# Mutating a minibinder against 6-carboxy-5,6,7,8-tetrahydropterin synthase

The target is a bacterial 6-carboxy-5,6,7,8-tetrahydropterin synthase.

Target sequence: MFEICVESHFCAAHRLNNYLGACENLHGHNFKVEVVVRCKKLNQIYIGIDFKELKKYLKEILSTLDHRYLNEIDYFSKTNPTSEMIAKYIFETLKPRIKDCMLYSVSVYETPTSKVTYTED

Starting binder: HFFDEEEDDRRARAEGGGYSEEEIDPLIEVLPSMAERARENGDERDKRNLRRFIRLLMEQLGGNPRARRRIERIVERYLQ

Folding the sequences together gives this model.
Amino acid sequence: MFEICVESHFCAAHRLNNYLGACENLHGHNFKVEVVVRCKKLNQIYIGIDFKELKKYLKEILSTLDHRYLNEIDYFSKTNPTSEMIAKYIFETLKPRIKDCMLYSVSVYETPTSKVTYTED
Amino acid sequence: HFFDEEEDDRRARAEGGGYSEEEIDPLIEVLPSMAERARENGDERDKRNLRRFIRLLMEQLGGNPRARRRIERIVERYLQ
Repeated sequence: MFEICVESHFCAAHRLNNYLGACENLHGHNFKVEVVVRCKKLNQIYIGIDFKELKKYLKEILSTLDHRYLNEIDYFSKTNPTSEMIAKYIFETLKPRIKDCMLYSVSVYETPTSKVTYTED
Repeated sequence: HFFDEEEDDRRARAEGGGYSEEEIDPLIEVLPSMAERARENGDERDKRNLRRFIRLLMEQLGGNPRARRRIERIVERYLQ
């Protein structure tokens, strides 16, 4: 089993609802995103998945979030654009593009020291 | 201008002292892209969302004179 990891980033603004339903202040972050793919098989040149190809897929997804107010995006407007929901969104959107390997995890770093990791069993 | 500059300057020193460049920069940095998207699409929803976001930014950061000037420059450049 091989584990392949790529990173990218995006800049976005969001506002979260608190437990009382009131909106908190606006927050902006340079989010770091880490993707882990697991491959049992290698291709004819002994690669599980190309780093450039995987990073391209990730960047395409992140371009739909980058430099945006996430609360206006339909996926988040009915919920809360938490790091949890961002990680889940990226995972769900990336998963269909991953062939012959398994998308294992998506991690979203809201700050350099704080991350959320989403996995599916 | 959305704010009284003299009163906003005084408030910024009192309240904005806790906001770092790291916290302010991402909030302001998204604004030009939001404005460009609203212009390109021509969707009234996107324009309404942009106006609301600018209002929230000014409400939150307008007391910081550097942040206020940056927001105002972007609004002038992209929203004429």

All structures and binding outcomes here are computer predictions, not measurements.

## F53→M

F53→M, in the binder's third helix, is predicted to diminish binding relative to the starting design, our first baseline. The phenylalanine ring sits among target A13, L26 and Y69, whereas the methionine variant cannot be placed reliably on the target. Methionine is hydrophobic too, so this patch may need the breadth and rigidity of a ring.

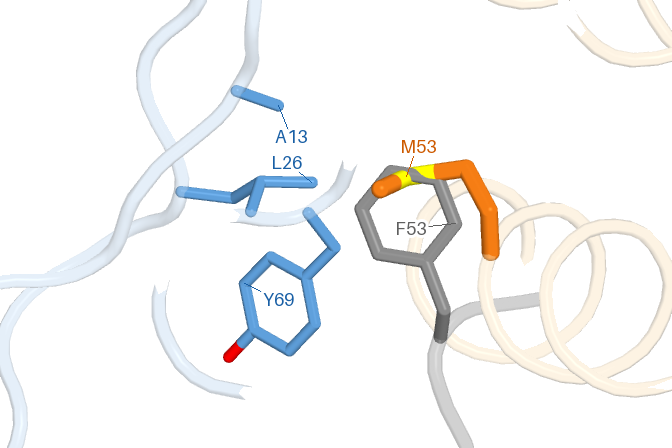
F53→M beside target A13, L26 and Y69, with the old side chain in gray, the new one in orange and target residues in blue. In every panel, a dashed line is a polar contact in that particular model; the discussion ignores those that don't recur across predictions.

## E21→Q

E21→Q removes a charge early in helix 2 and is predicted to be harmless. Neither side chain keeps a steady hold on the target. A hydrogen bond appears elsewhere, from binder Y19 to target N25, but it brings no overall advantage, and the baseline keeps E21.

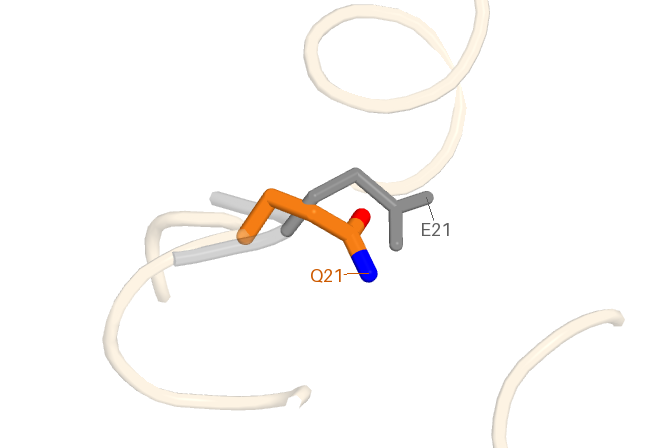
E21→Q, with no target residue near enough to draw.

## E29→L

Predicted binding is essentially unchanged by E29→L in helix 2. The glutamate rests against target C11 and H67, while leucine only grazes H67. The negative charge seems dispensable, but a greasier side chain adds nothing, so the mutation is not kept.

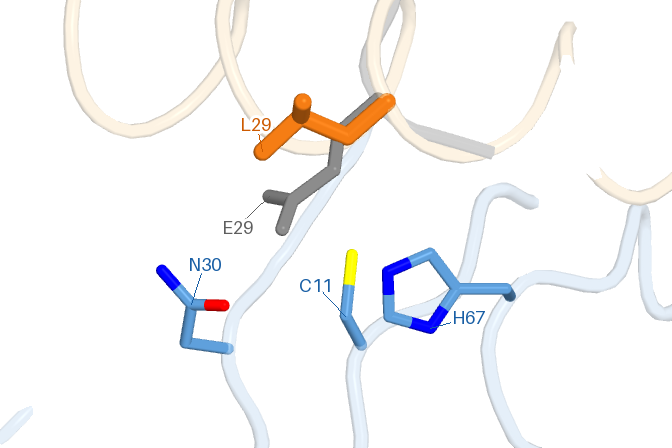
E29→L with target C11, N30 and H67.

## R37→Y/L56→M

R37→Y/L56→M is a predicted loss. In the baseline, R37 on helix 2 leans on target R68 despite their like charges, and L56 on helix 3 meets target R15 and L26. Tyrosine would remove that repulsion, yet the variant finds no dependable binding position. Either mutation could be responsible, and both are dropped.

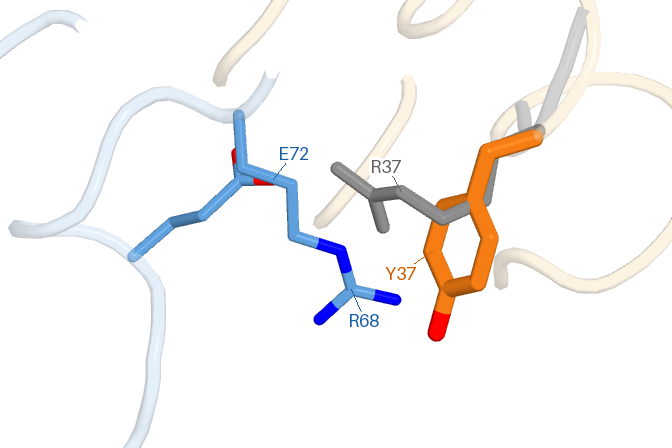
R37→Y near target R68 and E72, with the variant laid onto the baseline's pose.

## S33→E/L56→V/L57→I/Q60→I

Together, S33→E/L56→V/L57→I/Q60→I are predicted to be harmful. Binder S33 on helix 2 touches target H67, while L56, L57 and Q60 on helix 3 gather around target L26, with Q60 hydrogen-bonding to its backbone. An isoleucine side chain cannot make that bond, and several β-branched residues may strain the helix. The variant's placement is too uncertain to check either idea, and the baseline stands.

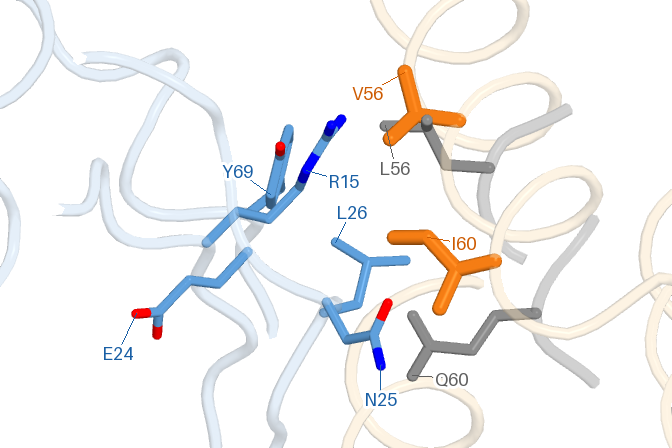
Q60→I and L56→V, overlaid on the baseline's pose, with target R15, E24, N25, L26 and Y69.

## V30→K

V30→K, in helix 2, is predicted to diminish binding sharply. Valine nestles against target C11, A12 and H67, and with lysine there is no convincing arrangement of the complex. A long, charged side chain probably fits poorly in a spot suited to compact hydrocarbon, where it would also have to shed water. Valine stays.

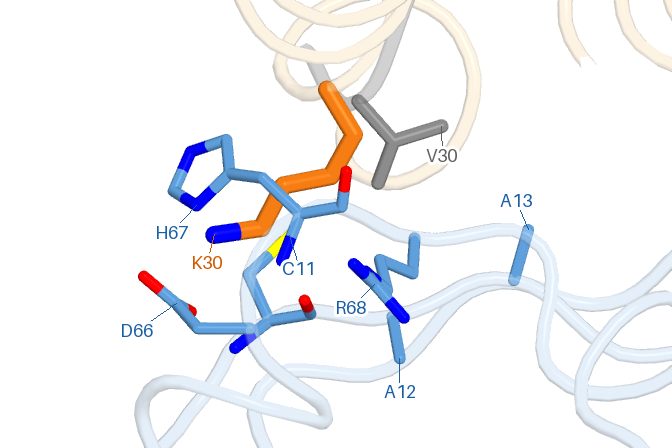
V30→K, overlaid on the baseline's pose, among target C11, A12, A13, D66, H67 and R68.

## L27→V/E29→M/F53→T/L56→M

The combination L27→V/E29→M/F53→T/L56→M gives a predicted loss and is set aside. It alters both contacting helices, shortening binder L27 where it meets target L26, H27 and G28, and removing the F53 ring from target A13, L26 and Y69. Lost hydrophobic bulk is a plausible cause, though the new contacts cannot be read with confidence.

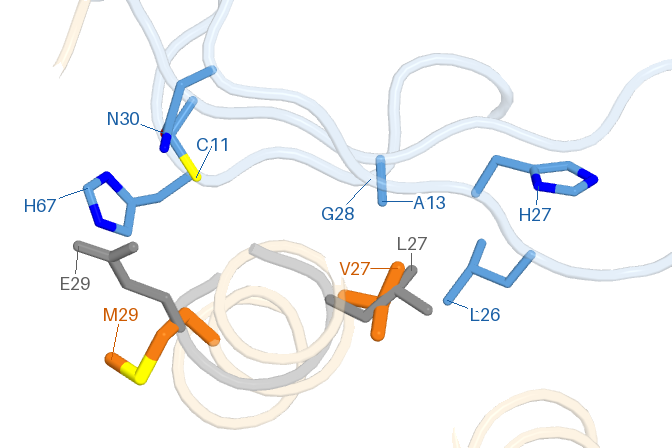
L27→V and E29→M with target C11, A13, L26, H27, G28, N30 and H67.

## E29→N/F53→R

With E29→N/F53→R, the predicted loss is large, and the binder has no well-defined position. Baseline E29 lies against target C11 and H67, and its earlier replacement by leucine makes little difference. Suspicion therefore falls on arginine, which brings a charge to the largely nonpolar patch of target A13, L26 and Y69, although asparagine may contribute. Neither is kept.

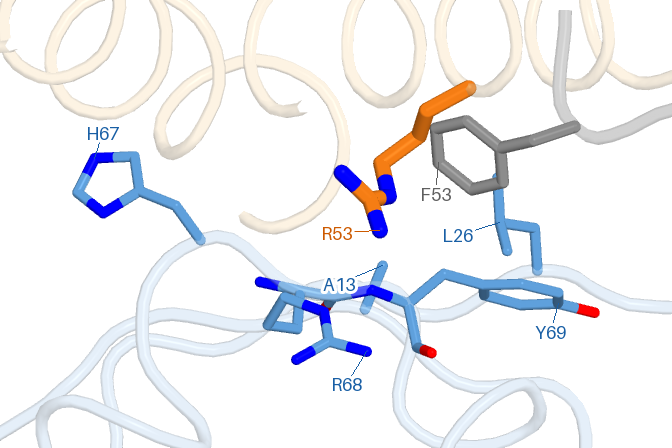
F53→R with target A13, L26, H67, R68 and Y69.

## L27→V

On its own, L27→V in helix 2 is predicted to be harmful. Leucine lies along target L26, H27 and G28, while the valine variant has no reliable fit. Valine is a carbon shorter and branches nearer the backbone, so it may fail to reach this target loop. The baseline retains leucine.

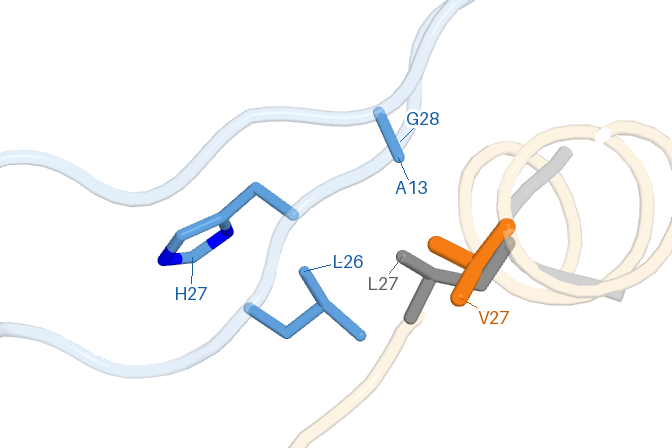
L27→V beside target A13, L26, H27 and G28.

## V30→H/L57→M

V30→H/L57→M is predicted to diminish binding. Histidine puts a polar ring where valine meets target C11, A12 and H67, and methionine replaces a helix 3 leucine that touches target L26. How the variant would sit is unclear. A dislike of polarity at position 30 would agree with the lysine result, but the mutations cannot be separated, and both are discarded.

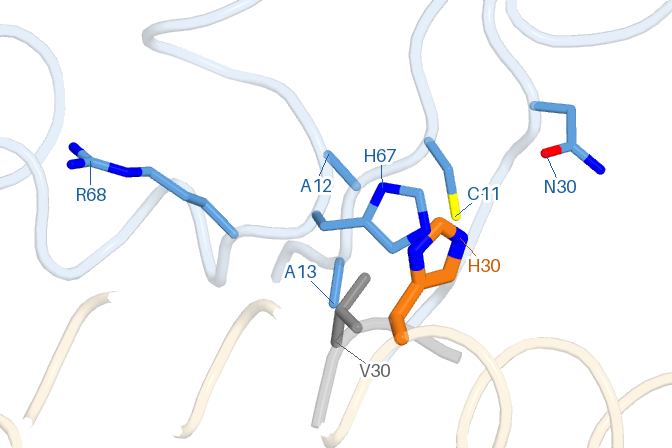
V30→H, overlaid on the baseline's pose, with target C11, A12, A13, N30, H67 and R68.

## L27→V/R45→Y

The pair L27→V/R45→Y comes out as a predicted loss, with no trustworthy bound arrangement. Binder R45, on helix 3, only brushes target D74, whereas L27 lines the target loop from L26 to G28. Since valine alone is already predicted to hurt, tyrosine evidently fails to rescue it. The baseline is unchanged.

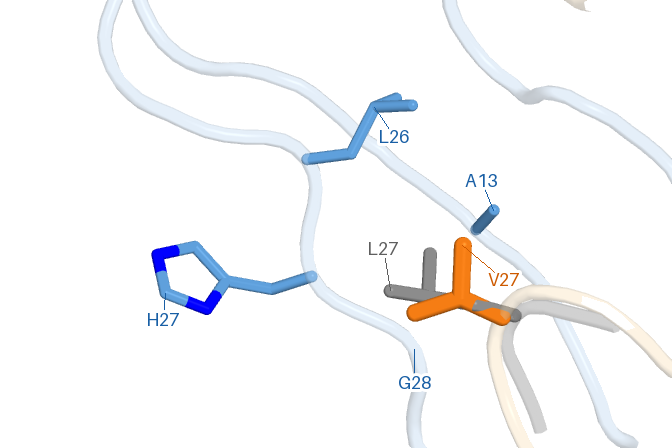
The L27→V mutation of this pair, with target A13, L26, H27 and G28.

## V30→P/S33→T/R37→F/Q60→M

V30→P/S33→T/R37→F/Q60→M is predicted to be very harmful. The first three mutations rework the face of helix 2 that meets target C11, A12, H67 and R68, and the last removes the amide that bonds to the backbone of target L26. A mid-helix proline could distort that whole face, though no clear complex emerges to confirm it. None is carried forward.

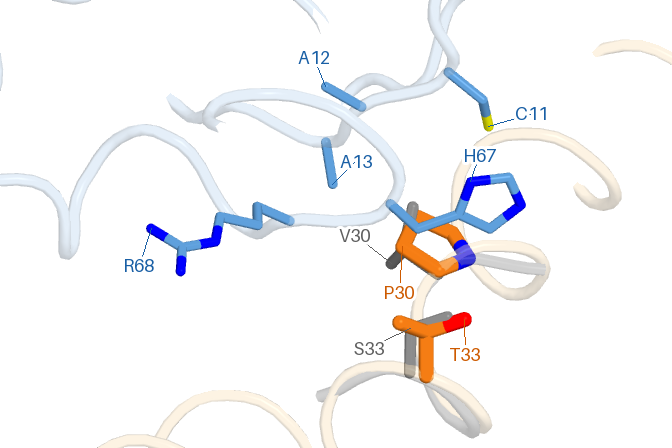
V30→P and S33→T, overlaid on the baseline's pose, with target C11, A12, A13, H67 and R68.

## E29→I/F53→L

For E29→I/F53→L, the prediction is a loss, and the baseline holds. The original residues touch target C11 and H67 from position 29 and target A13, L26 and Y69 from position 53, while the variant's contacts are uncertain. Isoleucine may play a part, but as with methionine at 53, hydrophobicity alone seems a poor substitute for the ring.

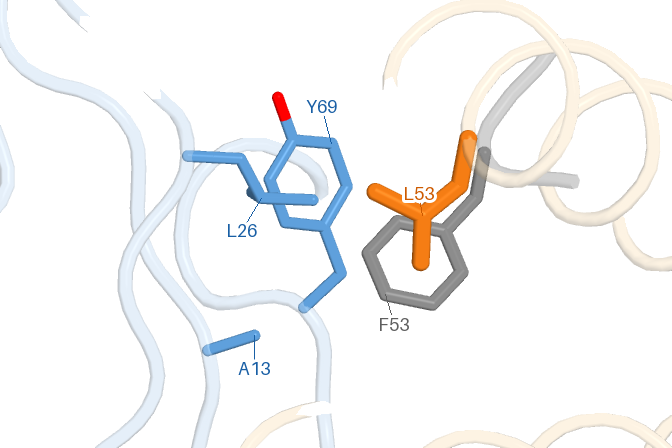
F53→L with target A13, L26 and Y69.

## P26→L/R39→Y

P26→L/R39→Y, both in helix 2, is predicted to boost binding. Proline touches target G28 and H29, and leucine keeps these neighbors while extending to target C11. Position 39 has no lasting target contact either way.

Nearby, binder E23 gains hydrogen bonds to target H27 and the G28 backbone, and binder L27 reaches target A13, although binder V30 loses target A12. Leucine's longer reach is the likelier explanation, but it is not tested alone. Both mutations enter the baseline.

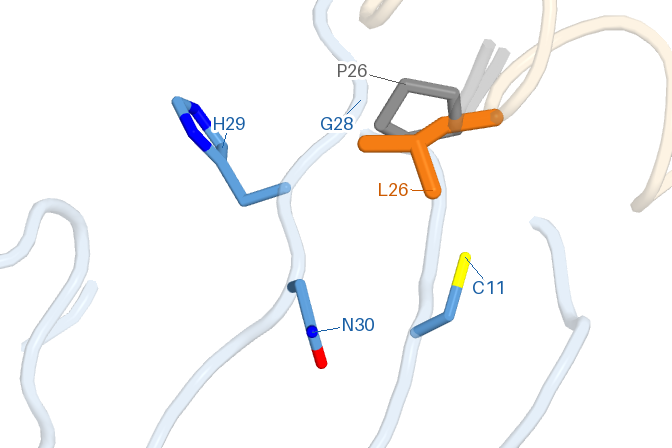
P26→L with target C11, G28, H29 and N30.

## V30→I/S33→A

V30→I/S33→A, also in helix 2, yields a predicted gain. In the current baseline, valine touches target H67 and R68. Isoleucine holds on to these and also spans target C11, A12 and A13, suggesting that its extra carbon fills available space without introducing polarity.

Alanine sits against target H67 just as serine does, and may help by favoring the helix. Although binder L27 slips away from target A13, this pair becomes the baseline.

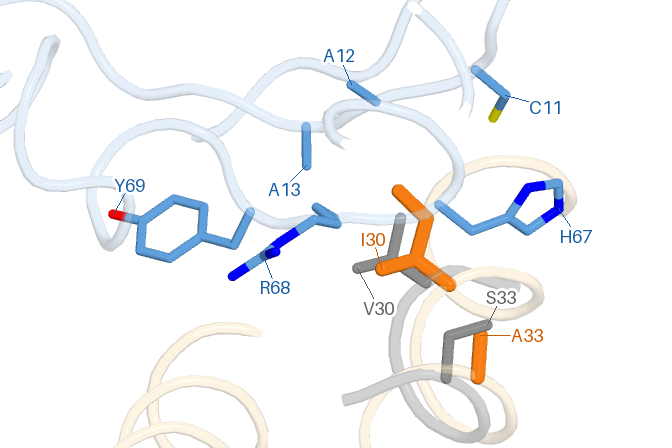
V30→I and S33→A with target C11, A12, A13, H67, R68 and Y69.

## E15→R/Q60→D

E15→R/Q60→D is predicted to be neutral. Binder position 15 lies in a loop and makes no steady target contact with either charge. On helix 3, aspartate touches target N25 as glutamine does, and also hydrogen-bonds to the backbone of target L26. A shorter polar residue seems acceptable here, but neither mutation is adopted.

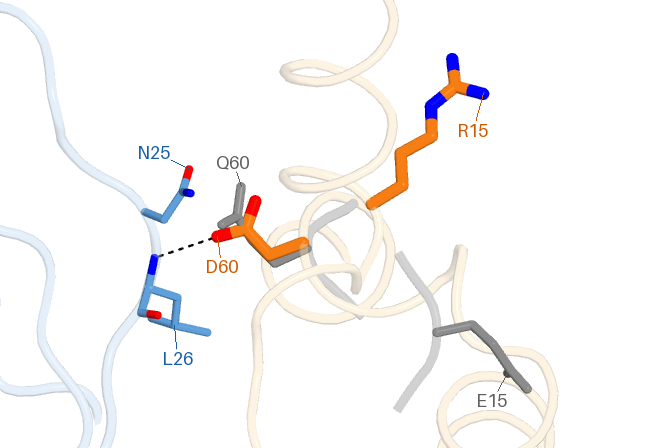
Q60→D and E15→R, with target N25 and L26.

## F3→Q/E6→A/R45→L/F53→P

The set F3→Q/E6→A/R45→L/F53→P is predicted to be harmful. The first two mutations lie in the binder's opening loop and remove only a faint contact between E6 and target T111 and T113. In helix 3, replacing R45 costs a salt bridge to target D74 and a hydrogen bond to the backbone of target E72. Proline at 53 touches target R15 in place of A13, L26 and Y69.

The binder also shifts, picking up contacts at target H27 and, through M34, at A13, while I30 leaves target A13 and R68 and A33 leaves target H67. The missing ring and a disturbed helix may both matter. The baseline stays.

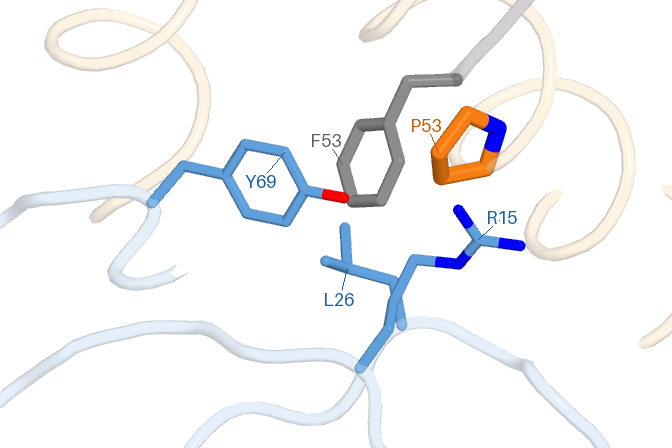
F53→P with target R15, L26 and Y69, the old binder laid onto the new pose.

## I54→A

I54→A, in helix 3, is predicted to be helpful and joins the baseline. Neither residue consistently touches the target, though binder L27 regains its contact with target A13. A smaller side chain might let the helices settle differently, but the contacts do not establish a cause.

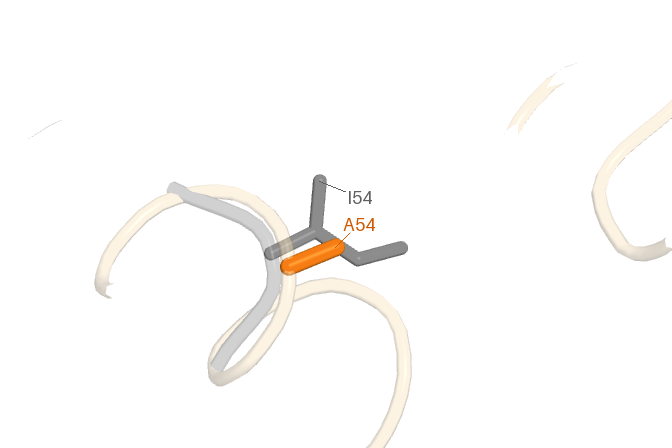
I54→A, with no target residue close enough to show.

## D9→P/P32→E/D46→E/L50→A

D9→P/P32→E/D46→E/L50→A, spread over all three helices, brings a predicted gain, and all four are kept. None of these positions has a steady target contact before or after. Elsewhere, binder M34 settles against target R68 and Y69, while binder L27 loses target A13 and Q60 loses its hydrogen bond to the backbone of target L26.

Removing the proline at 32 could make helix 2 more regular near M34. That remains an inference, since no mutation in this group is isolated.

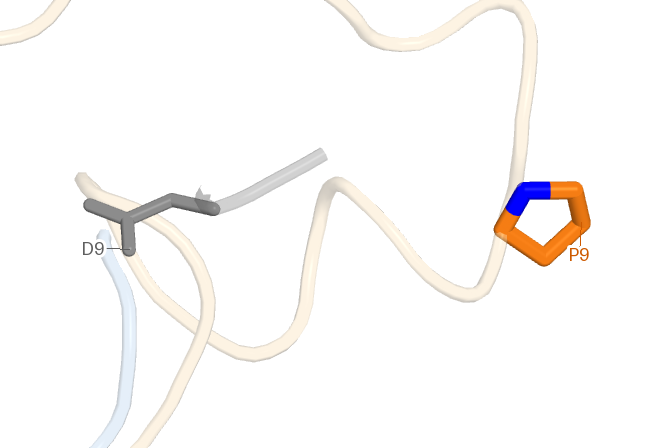
D9→P, with the old binder laid onto the new pose and no target residue near enough to draw.

## The final design

The best design carries D9→P/P26→L/V30→I/P32→E/S33→A/R39→Y/D46→E/L50→A/I54→A. It is a large predicted gain over the start, and its interface is modelled with confidence.

Final binder: HFFDEEEDPRRARAEGGGYSEEEIDLLIEILEAMAERAYENGDEREKRNARRFARLLMEQLGGNPRARRRIERIVERYLQ

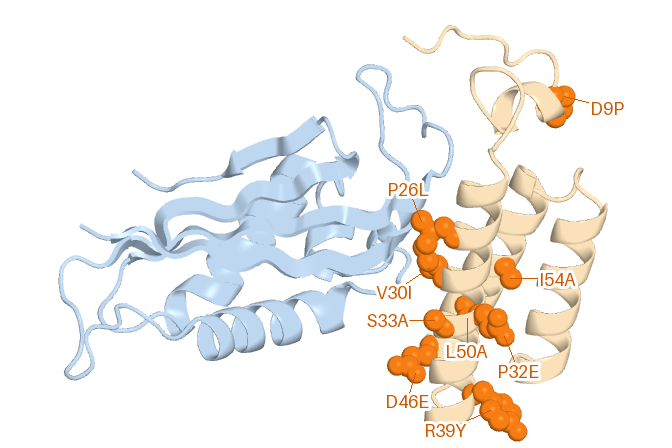
The final complex, with the target in pale blue, the binder in pale orange and side chains that differ from the start as orange spheres.

## What this target wants from a binder

The predictions favor a hydrophobic face built from helices 2 and 3. On helix 2, that means leucine at 26 against target C11, G28 and H29, leucine at 27 against target L26 and G28, and isoleucine at 30 bridging the target's C11–A13 strand and H67–R68 loop. A small A33 and a flexible M34 extend this face over target H67 to Y69. On helix 3, phenylalanine is preferred at 53, against target A13, L26 and Y69, with binder L56 and L57 helping to enclose target L26.

Polar residues border this face in the final model. Binder E23 hydrogen-bonds to target H27 and G28, E29 and R37 to target H67, and N49 to target E72, while the R13 backbone and Y19 bond to target N25 and L26, respectively. Binder positions 29 and 60 tolerate some change, and mutations away from the interface, such as I54→A, can raise predicted binding.

The predictions argue against shortening L27 to valine, giving up the ring at 53, or putting lysine at 30. Histidine or proline at 30 also looks unfavorable, as does arginine or proline at 53, though these appear only alongside other mutations.